The target was glutamyl-tRNA synthetase from Microbotryomycetes.

Target sequence: MSNNPADDYPSTAAFTPTSRFLVALSSFRAMHLRDPSSPTTAADEPAPAPAPGASTPSLRYHSTLELYARKLSALSTVDALRRGPGEALLLAAASQHVRRWERPRKDYAEGLSGYKMWRTALNKFHADIAHDVMRQAGYVEDDEGDAELFGRVRDLLLKKTLQRAPLPEREDELKDPEAHLFEDAVCCTFLHLEFTQFASSFAGDRDKLVRLVAKTWAKMGPLGRGVAVQELVGKLGDEERQVVLDAVKGAGAAAA

Starting minibinder sequence: SNKELLDKLLDVYEDDPDNGEDAKIIKKIIDSVNDEEDFNKALKKMGFKSKEEAEKFLKEEEE

A model of the two together, with the target as the first chain:
Amino acid sequence: MSNNPADDYPSTAAFTPTSRFLVALSSFRAMHLRDPSSPTTAADEPAPAPAPGASTPSLRYHSTLELYARKLSALSTVDALRRGPGEALLLAAASQHVRRWERPRKDYAEGLSGYKMWRTALNKFHADIAHDVMRQAGYVEDDEGDAELFGRVRDLLLKKTLQRAPLPEREDELKDPEAHLFEDAVCCTFLHLEFTQFASSFAGDRDKLVRLVAKTWAKMGPLGRGVAVQELVGKLGDEERQVVLDAVKGAGAAAA
Amino acid sequence: SNKELLDKLLDVYEDDPDNGEDAKIIKKIIDSVNDEEDFNKALKKMGFKSKEEAEKFLKEEEE
Repeated sequence: MSNNPADDYPSTAAFTPTSRFLVALSSFRAMHLRDPSSPTTAADEPAPAPAPGASTPSLRYHSTLELYARKLSALSTVDALRRGPGEALLLAAASQHVRRWERPRKDYAEGLSGYKMWRTALNKFHADIAHDVMRQAGYVEDDEGDAELFGRVRDLLLKKTLQRAPLPEREDELKDPEAHLFEDAVCCTFLHLEFTQFASSFAGDRDKLVRLVAKTWAKMGPLGRGVAVQELVGKLGDEERQVVLDAVKGAGAAAA
Repeated sequence: SNKELLDKLLDVYEDDPDNGEDAKIIKKIIDSVNDEEDFNKALKKMGFKSKEEAEKFLKEEEE
């Protein structure tokens, strides 16, 4: 009999890479390398590259997401997550946006209903690819342990277990701390790779940018918020940093 | 209020960089809304048949 949270989250158990895990990762990386998108110009890139061999936007994104999934796991206050990162988490991080360019927004109906259909179709598309890659790599759908891995990867990619804001101040009060850790890694990856360009598109409407950042902050758990403040916000330009600080302060006031 | 609803709907567009061009078009429409007829036209441009449908959409987005 076990009431241990680690027993409730088998994907968070300590993990030693197997040959099938490495085959799956190789397949995802091969797909990321086929990304036809233009790389970010050198003028827009900070001095450090996020990972060796990042030669396409998709590979750079997923390499950075893996790094944040690992970083957040190591900093987690939940023992099971700190012993990780687990196999399902790493497979989800490797596939979260796999082949996203094959489902461009323009192929879907205009308006917010079309946007929602596009987002739903994207999430399913990524989850189905991850499932197929795992199967081809040697994971066995009707094996009890592997069935749990298939299901966990899918749940992470479809965001099935995230709870609504406001989120608790402690990780161990979250219903699914690993799912929120993954969402935090996605947010940190955005802040690291894309925020400066995103922010520049709102030049002249600072209040809007503050409001949008506050929405992102509101959905982050305590672990991601800590990393963002301690490691990412300080690397922003002065105005961008002040926008983030205002958004954090405003989110607290709006919540009151 | 109708203004608050439209602002929240615009935020959904703007929260995703892939919607940048759509967001600009929608913002111009929202800025031109002066009465209930304009409001209903803005909702229709966003893909909603009614205020109730748009409110349901936002509730689902917040969850």

All structures and binding effects described here were predicted by computation, and none was measured.

The first mutant changed D to N at position 11, F to M at position 48 and F to Q at position 57, and predicted binding was weaker. In the binder's first helix, D11 had formed a salt bridge with target R211, while binder F48 and F57 had rested against target L112. The mutant could not be placed reliably on the target. Losing a charge and two aromatic rings may have been the cause, and the starting design remained the parent sequence.

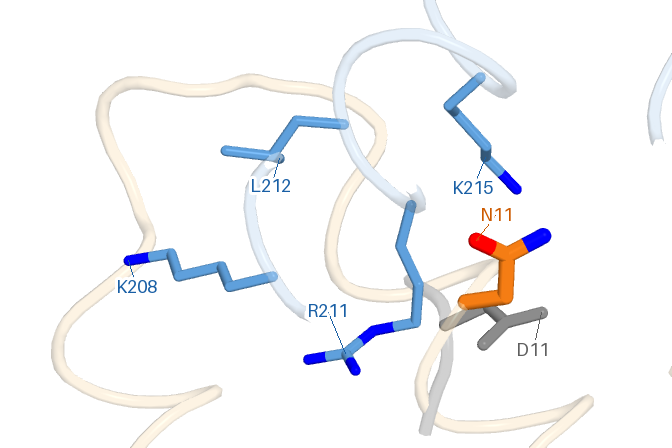
D to N at binder position 11, with the old side chain gray, the new one orange, and target K208, R211, L212 and K215 blue. Only one of the repeated predictions is pictured each time, with dashes for its possible hydrogen bonds; the discussion ignores those that don't recur across predictions.

Changing D to T at position 16, N to G at position 19 and F to D at position 57 was expected to hurt. In the loop after the binder's first helix, D16 had paired with target R119, and both D16 and N19 had touched target Y115. No dependable bound structure emerged. Trimming this loop while putting a charge beside the nonpolar target L112 plausibly cost too much, and the mutant was dropped.

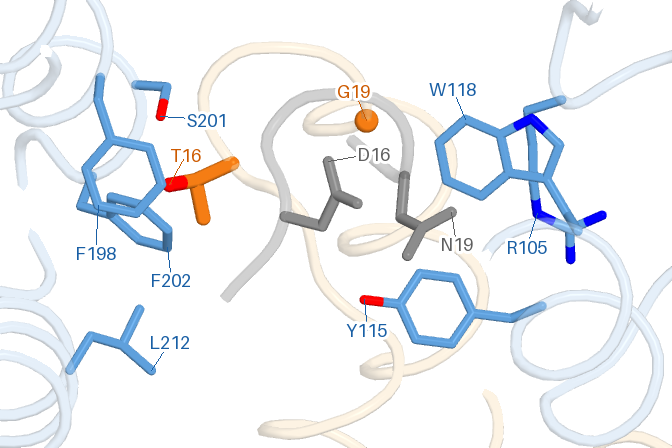
D to T at position 16 and N to G at position 19, overlaid on the parent's pose, near target R105, Y115 and W118.

With D to E at position 7, N to A at position 19 and D to E at position 22, the modelled interaction got stronger. Binder D7 had made no lasting contact, but the longer E7 reached target R211, despite also lying near the like-charged target D205. Binder A19 gave up a hydrogen bond to target R105 and stayed against Y115. In the second helix, binder E22 kept the salt bridge to target R105 and added a hydrogen bond to the backbone of G111. The extra reach of glutamate may have suited these basic partners, though no mutation was tested separately. This became the parent sequence.

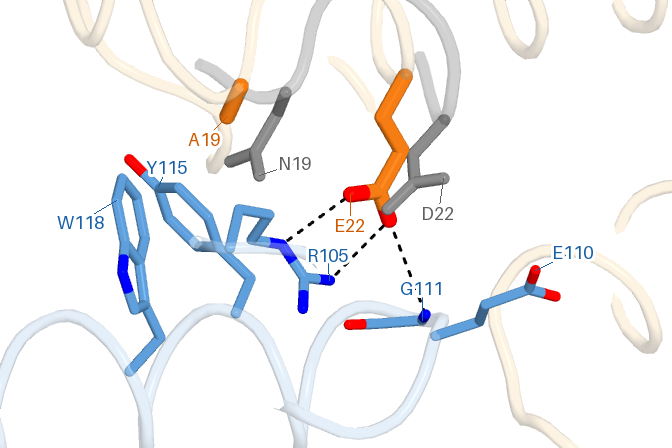
D to E at position 22 and N to A at position 19, beside target R105, G111 and Y115.

A single mutation, D to E at position 11, weakened predicted binding. Binder D11 had bridged target K208 and R211, and its backbone had hydrogen-bonded to K215. Of these, E11 kept only the R211 pairing, although it now lay against target L212. Binder E7 also switched from target R211 to K208. The extra length apparently rearranged the charge pairs unfavorably in this sequence, so D11 stayed.

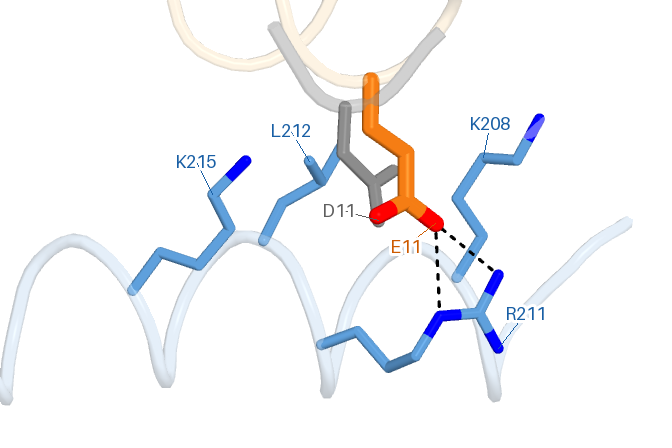
D to E at position 11, among target K208, R211, L212 and K215.

Predicted binding was much weaker after E to W at position 7, D to L at position 15 and F to W at position 48. Binder D15 had sat against target F190 and F198, where leucine might seem a natural fit. However, the mutant also removed the salt bridge from binder E7 to target R211 and enlarged the ring beside target L112. Its placement was too uncertain to show which mattered, and it was set aside.

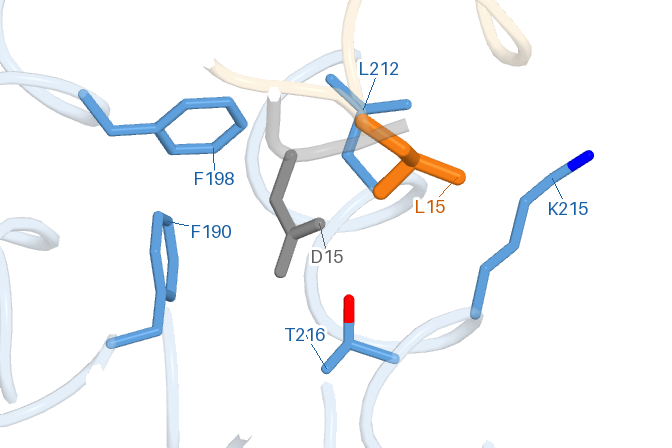
D to L at position 15, near target F190, F198 and L212.

M to F at position 46, in the binder's third helix, was expected to help. M46 had held target L112 through a hydrogen bond between their backbones. F46 preserved that bond and also pressed against L112. The ring probably gave this nonpolar residue better cover, outweighing contacts lost by binder D15 and E61. The mutation was carried into the parent sequence.

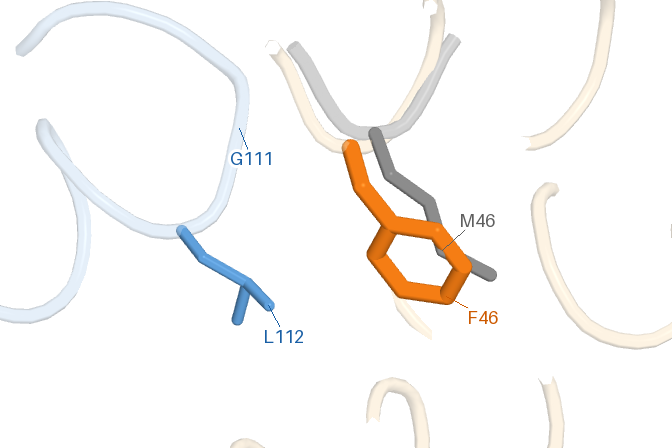
M to F at position 46, next to target G111 and L112.

The next mutant combined E to R at position 7, L to I at position 10 and D to P at position 16, and the modelled interaction got far weaker. Binder E7 had paired with target R211, L10 had leaned on target K208, and D16 had bridged target R100 and R119. No credible pose was found. Reversing one acid and removing another would be expected to suit such a basic surface poorly, and the parent sequence stood.

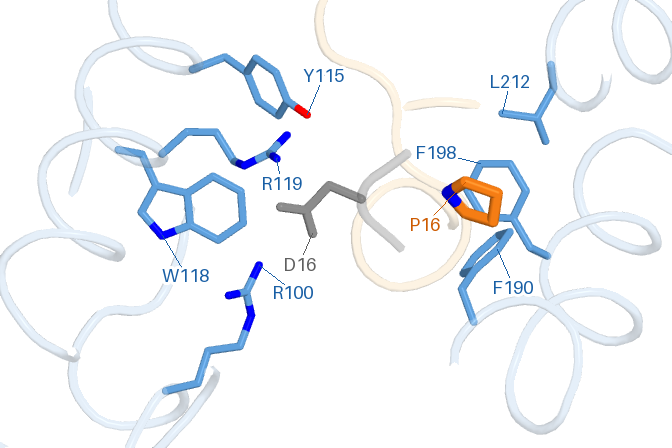
D to P at position 16, overlaid on the parent's pose, near target R100, Y115, W118 and R119.

D to E at position 11 was tried again, now alongside F46, and predicted binding was much weaker. As before, binder E11 kept target R211 but lost the links to K208 and K215, while binder E7 moved from R211 to K208. New hydrogen bonds from binder Y13 to the backbone of target G111 and L112 evidently did not compensate. D11 was again retained.

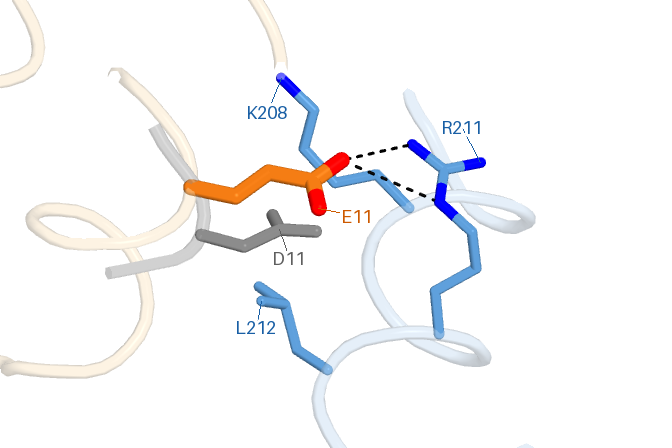
D to E at position 11, beside target K208, R211 and L212.

Together, A to G at position 23, F to M at position 46 and S to N at position 50 were expected to hurt badly. Binder A23 had only grazed target F202, and position 50 had no stable contact in either form. Returning to M46 kept the backbone bond to target L112 but lost the packing, consistent with the earlier gain from phenylalanine. Glycine may also have loosened the binder's second helix. None of these mutations was kept.

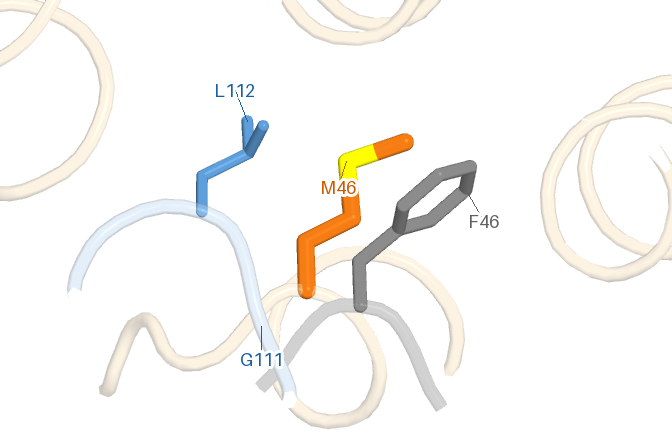
F to M at position 46, next to target G111 and L112.

Y to F at position 13, E to V at position 14 and E to I at position 22 greatly weakened the modelled interaction. Binder Y13 had nestled against target L112 and Y115, E14 had made only glancing contacts, and E22 had bonded to target R105 and G111. The mutant had no trustworthy pose and was discarded. Stripping polar groups from this region, particularly the acid facing target R105, was one possible cause.

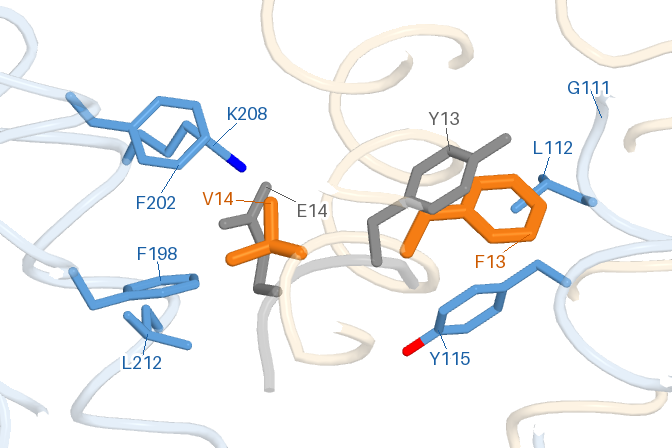
Y to F at position 13 and E to V at position 14, overlaid on the parent's pose, near target L112, Y115 and F202.

For E to P at position 14, D to F at position 16 and K to F at position 27, predicted binding was far weaker. The binder shifted on the target. Its F16 settled against target F190, F198, L212 and V213, its F27 against F202, K208 and L212, and its P14 against Y115. Gone were the salt bridges from binder D16 to target R100 and R119, and from binder K27 to target D205. The new nonpolar contacts apparently could not repay those losses, and proline may have distorted the first helix. The parent sequence was unchanged.

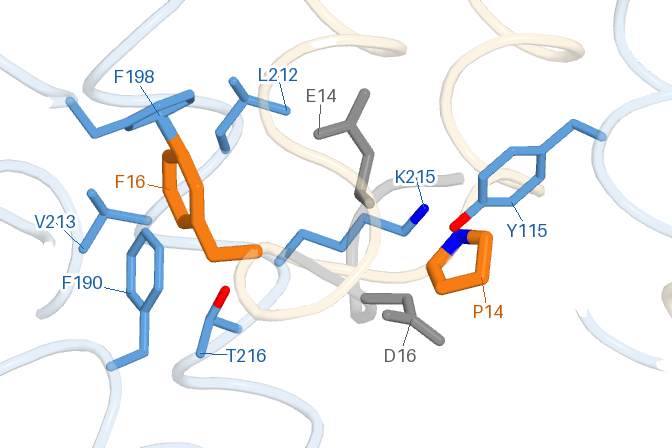
D to F at position 16 and E to P at position 14, with the old binder overlaid on the new pose, near target Y115, F190 and F198.

The modelled interaction also fell sharply with F to L at position 46, F to Y at position 57 and E to N at position 61. Binder L46 made the same kinds of contact with target L112 as F46 had. In the fourth helix, Y57 still touched target L112 but no longer K116, and N61 replaced a salt bridge to K116 with a hydrogen bond. A looser hold on that lysine may have contributed, and the mutant was not kept.

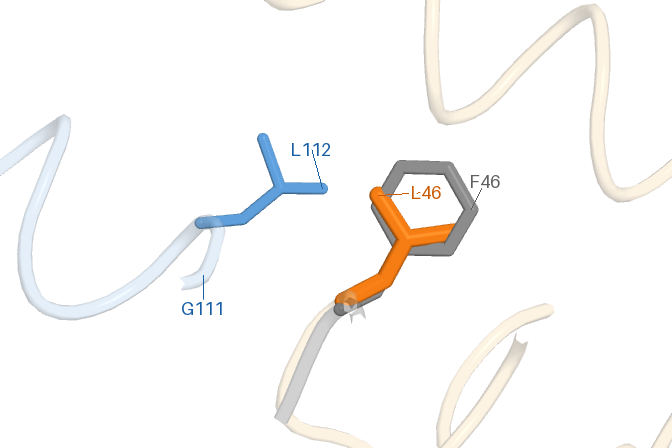
F to L at position 46, next to target G111 and L112.

Changing D to A at position 16, A to E at position 23 and K to E at position 27 was expected to hurt considerably. Binder A16 could neither pair with target R100 and R119 nor sit firmly against Y115 and W118. Binder E23 merely brushed target K215, and E27 traded target D205 for a salt bridge to K208, which binder D11 lost. Acids added elsewhere did not seem to substitute for D16, so the parent sequence stayed.

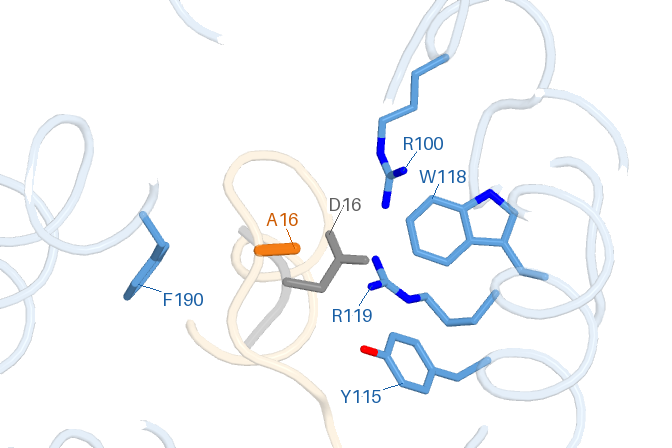
D to A at position 16, near target R100, Y115, W118, R119 and F190.

Predicted binding was stronger with D to E at position 11, D to K at position 15 and G to Q at position 20. Binder E11 now formed salt bridges with target R211 and K215 and lay against L212. Binder E7 took over target K208 and left the like-charged D205, while Y13 hydrogen-bonded to the backbone of target G111 and L112. Binder K15 and Q20 only skimmed the nonpolar patch around target F198. Since E11 alone had twice been unfavorable, the gain probably depended on its companions, perhaps through glutamine steadying the second helix better than glycine. All three mutations entered the parent sequence.

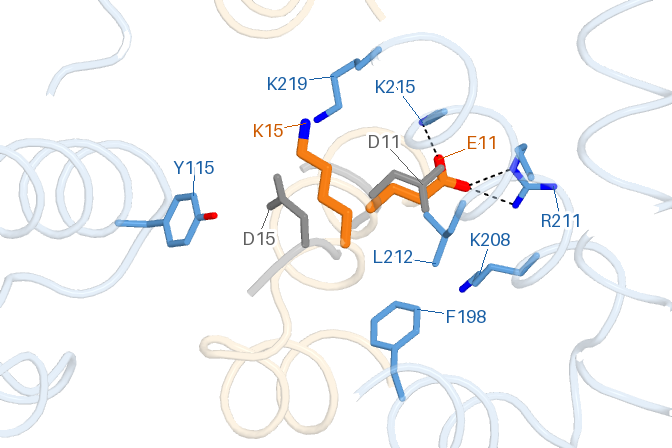
D to E at position 11 and D to K at position 15, near target F198, K208, R211, L212 and K215.

E to D at position 11, F to W at position 46 and E to Y at position 63 made predicted binding much weaker. Binder D11 kept the partners of E11, W46 added contact with target G111, and the terminal Y63 reached target R164. Binder D18 lost its salt bridge to target R119, and E60 replaced E61 as the partner of target K116. These modest changes did not explain so large a drop. The mutant was dropped.

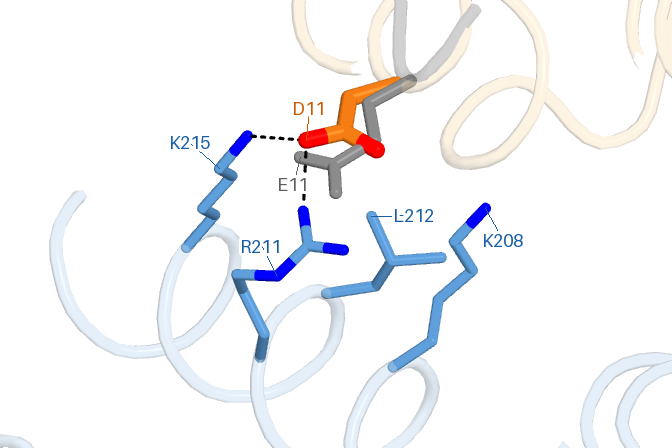
E to D at position 11, among target K208, R211, L212 and K215.

N to T at position 34 left the modelled interaction about the same. This binder loop position made no sustained contact with the target either way, and N34 was retained.

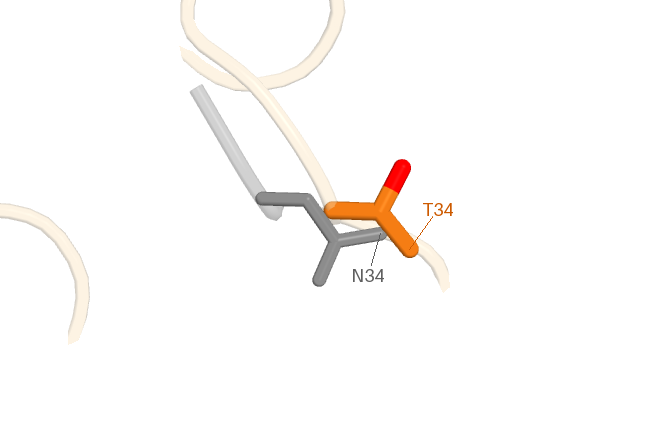
N to T at position 34, with no target residue close enough to be drawn.

I to V at position 29 was expected to make little difference. Neither side chain engaged the target from this spot in the binder's second helix, and the parent sequence kept I29.

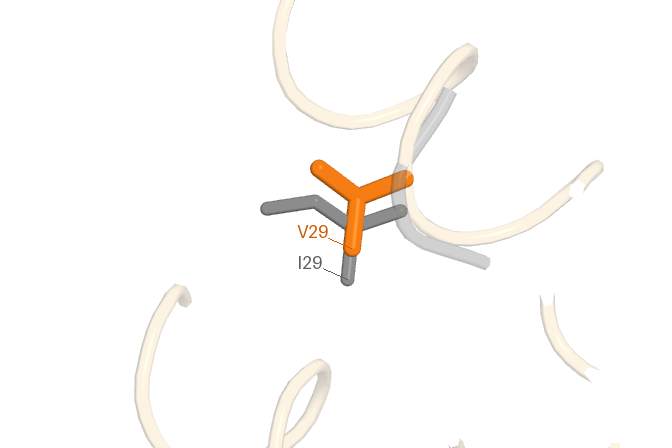
I to V at position 29, with no target residue near enough to show.

With Y to R at position 13, E to Y at position 62 and E to L at position 63, the modelled interaction got much weaker. Binder Y13 had covered target L112 and Y115 and bonded to the backbone of G111 and L112, whereas the two terminal acids had scarcely met the target. The mutant could not be positioned with confidence and was not adopted. Exchanging that ring for a positive charge near a basic surface was the likeliest cause, though it was not isolated.

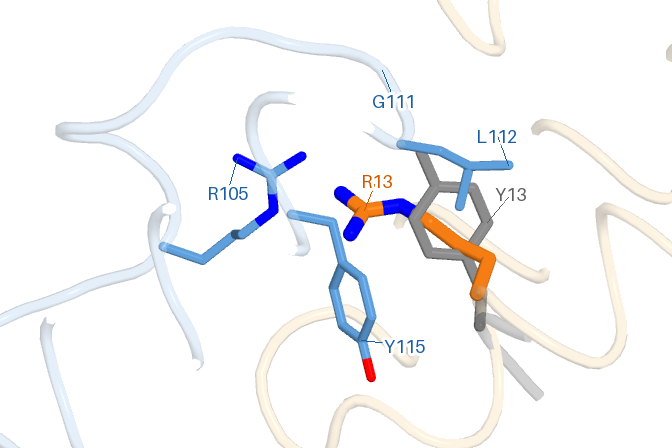
Y to R at position 13, overlaid on the parent's pose, near target R105, G111, L112 and Y115.

The best design overall carried E7, E11, K15, A19, Q20, E22 and F46. Its predicted binding was far stronger than that of the starting design, and its interface was modelled with confidence.

Final minibinder sequence: SNKELLEKLLEVYEKDPDAQEEAKIIKKIIDSVNDEEDFNKALKKFGFKSKEEAEKFLKEEEE

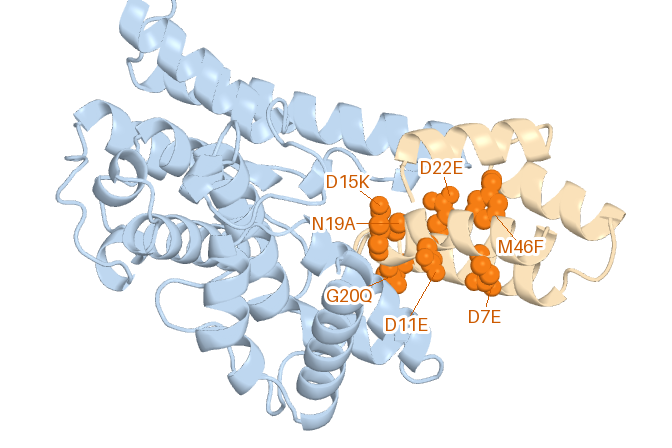
The final complex, with the target pale blue, the binder pale orange and the side chains that differ from the start as orange spheres.

The predictions favored nonpolar cover for target L112, supplied by binder L9, V12, Y13, F46, F48 and F57, with V12, Y13 and A19 also meeting target Y115. Phenylalanine at position 46 was the only mutation to improve predicted binding by itself, and tyrosine at position 13 offered both a ring and hydrogen bonding to the target backbone.

Around this core, the predictions favored acids facing the target's basic residues: binder E7 and E14 for K208, E11 for R211 and K215, D16 for R119, D18 for R100 and R119, E22 for R105, and E61 for K116. Binder K45 supplied the opposite charge for target E110. The preferred acid at position 11 depended on context, with glutamate favored only alongside K15 and Q20.

Every mutant that replaced binder Y13, D16 or F57 had weaker predicted binding, although each carried other mutations too. The predictions argued against those replacements, and against giving up salt bridges to reach the nonpolar patch around target F190 and F198. Conservative mutations at binder positions 29 and 34, off the interface, offered no predicted gain.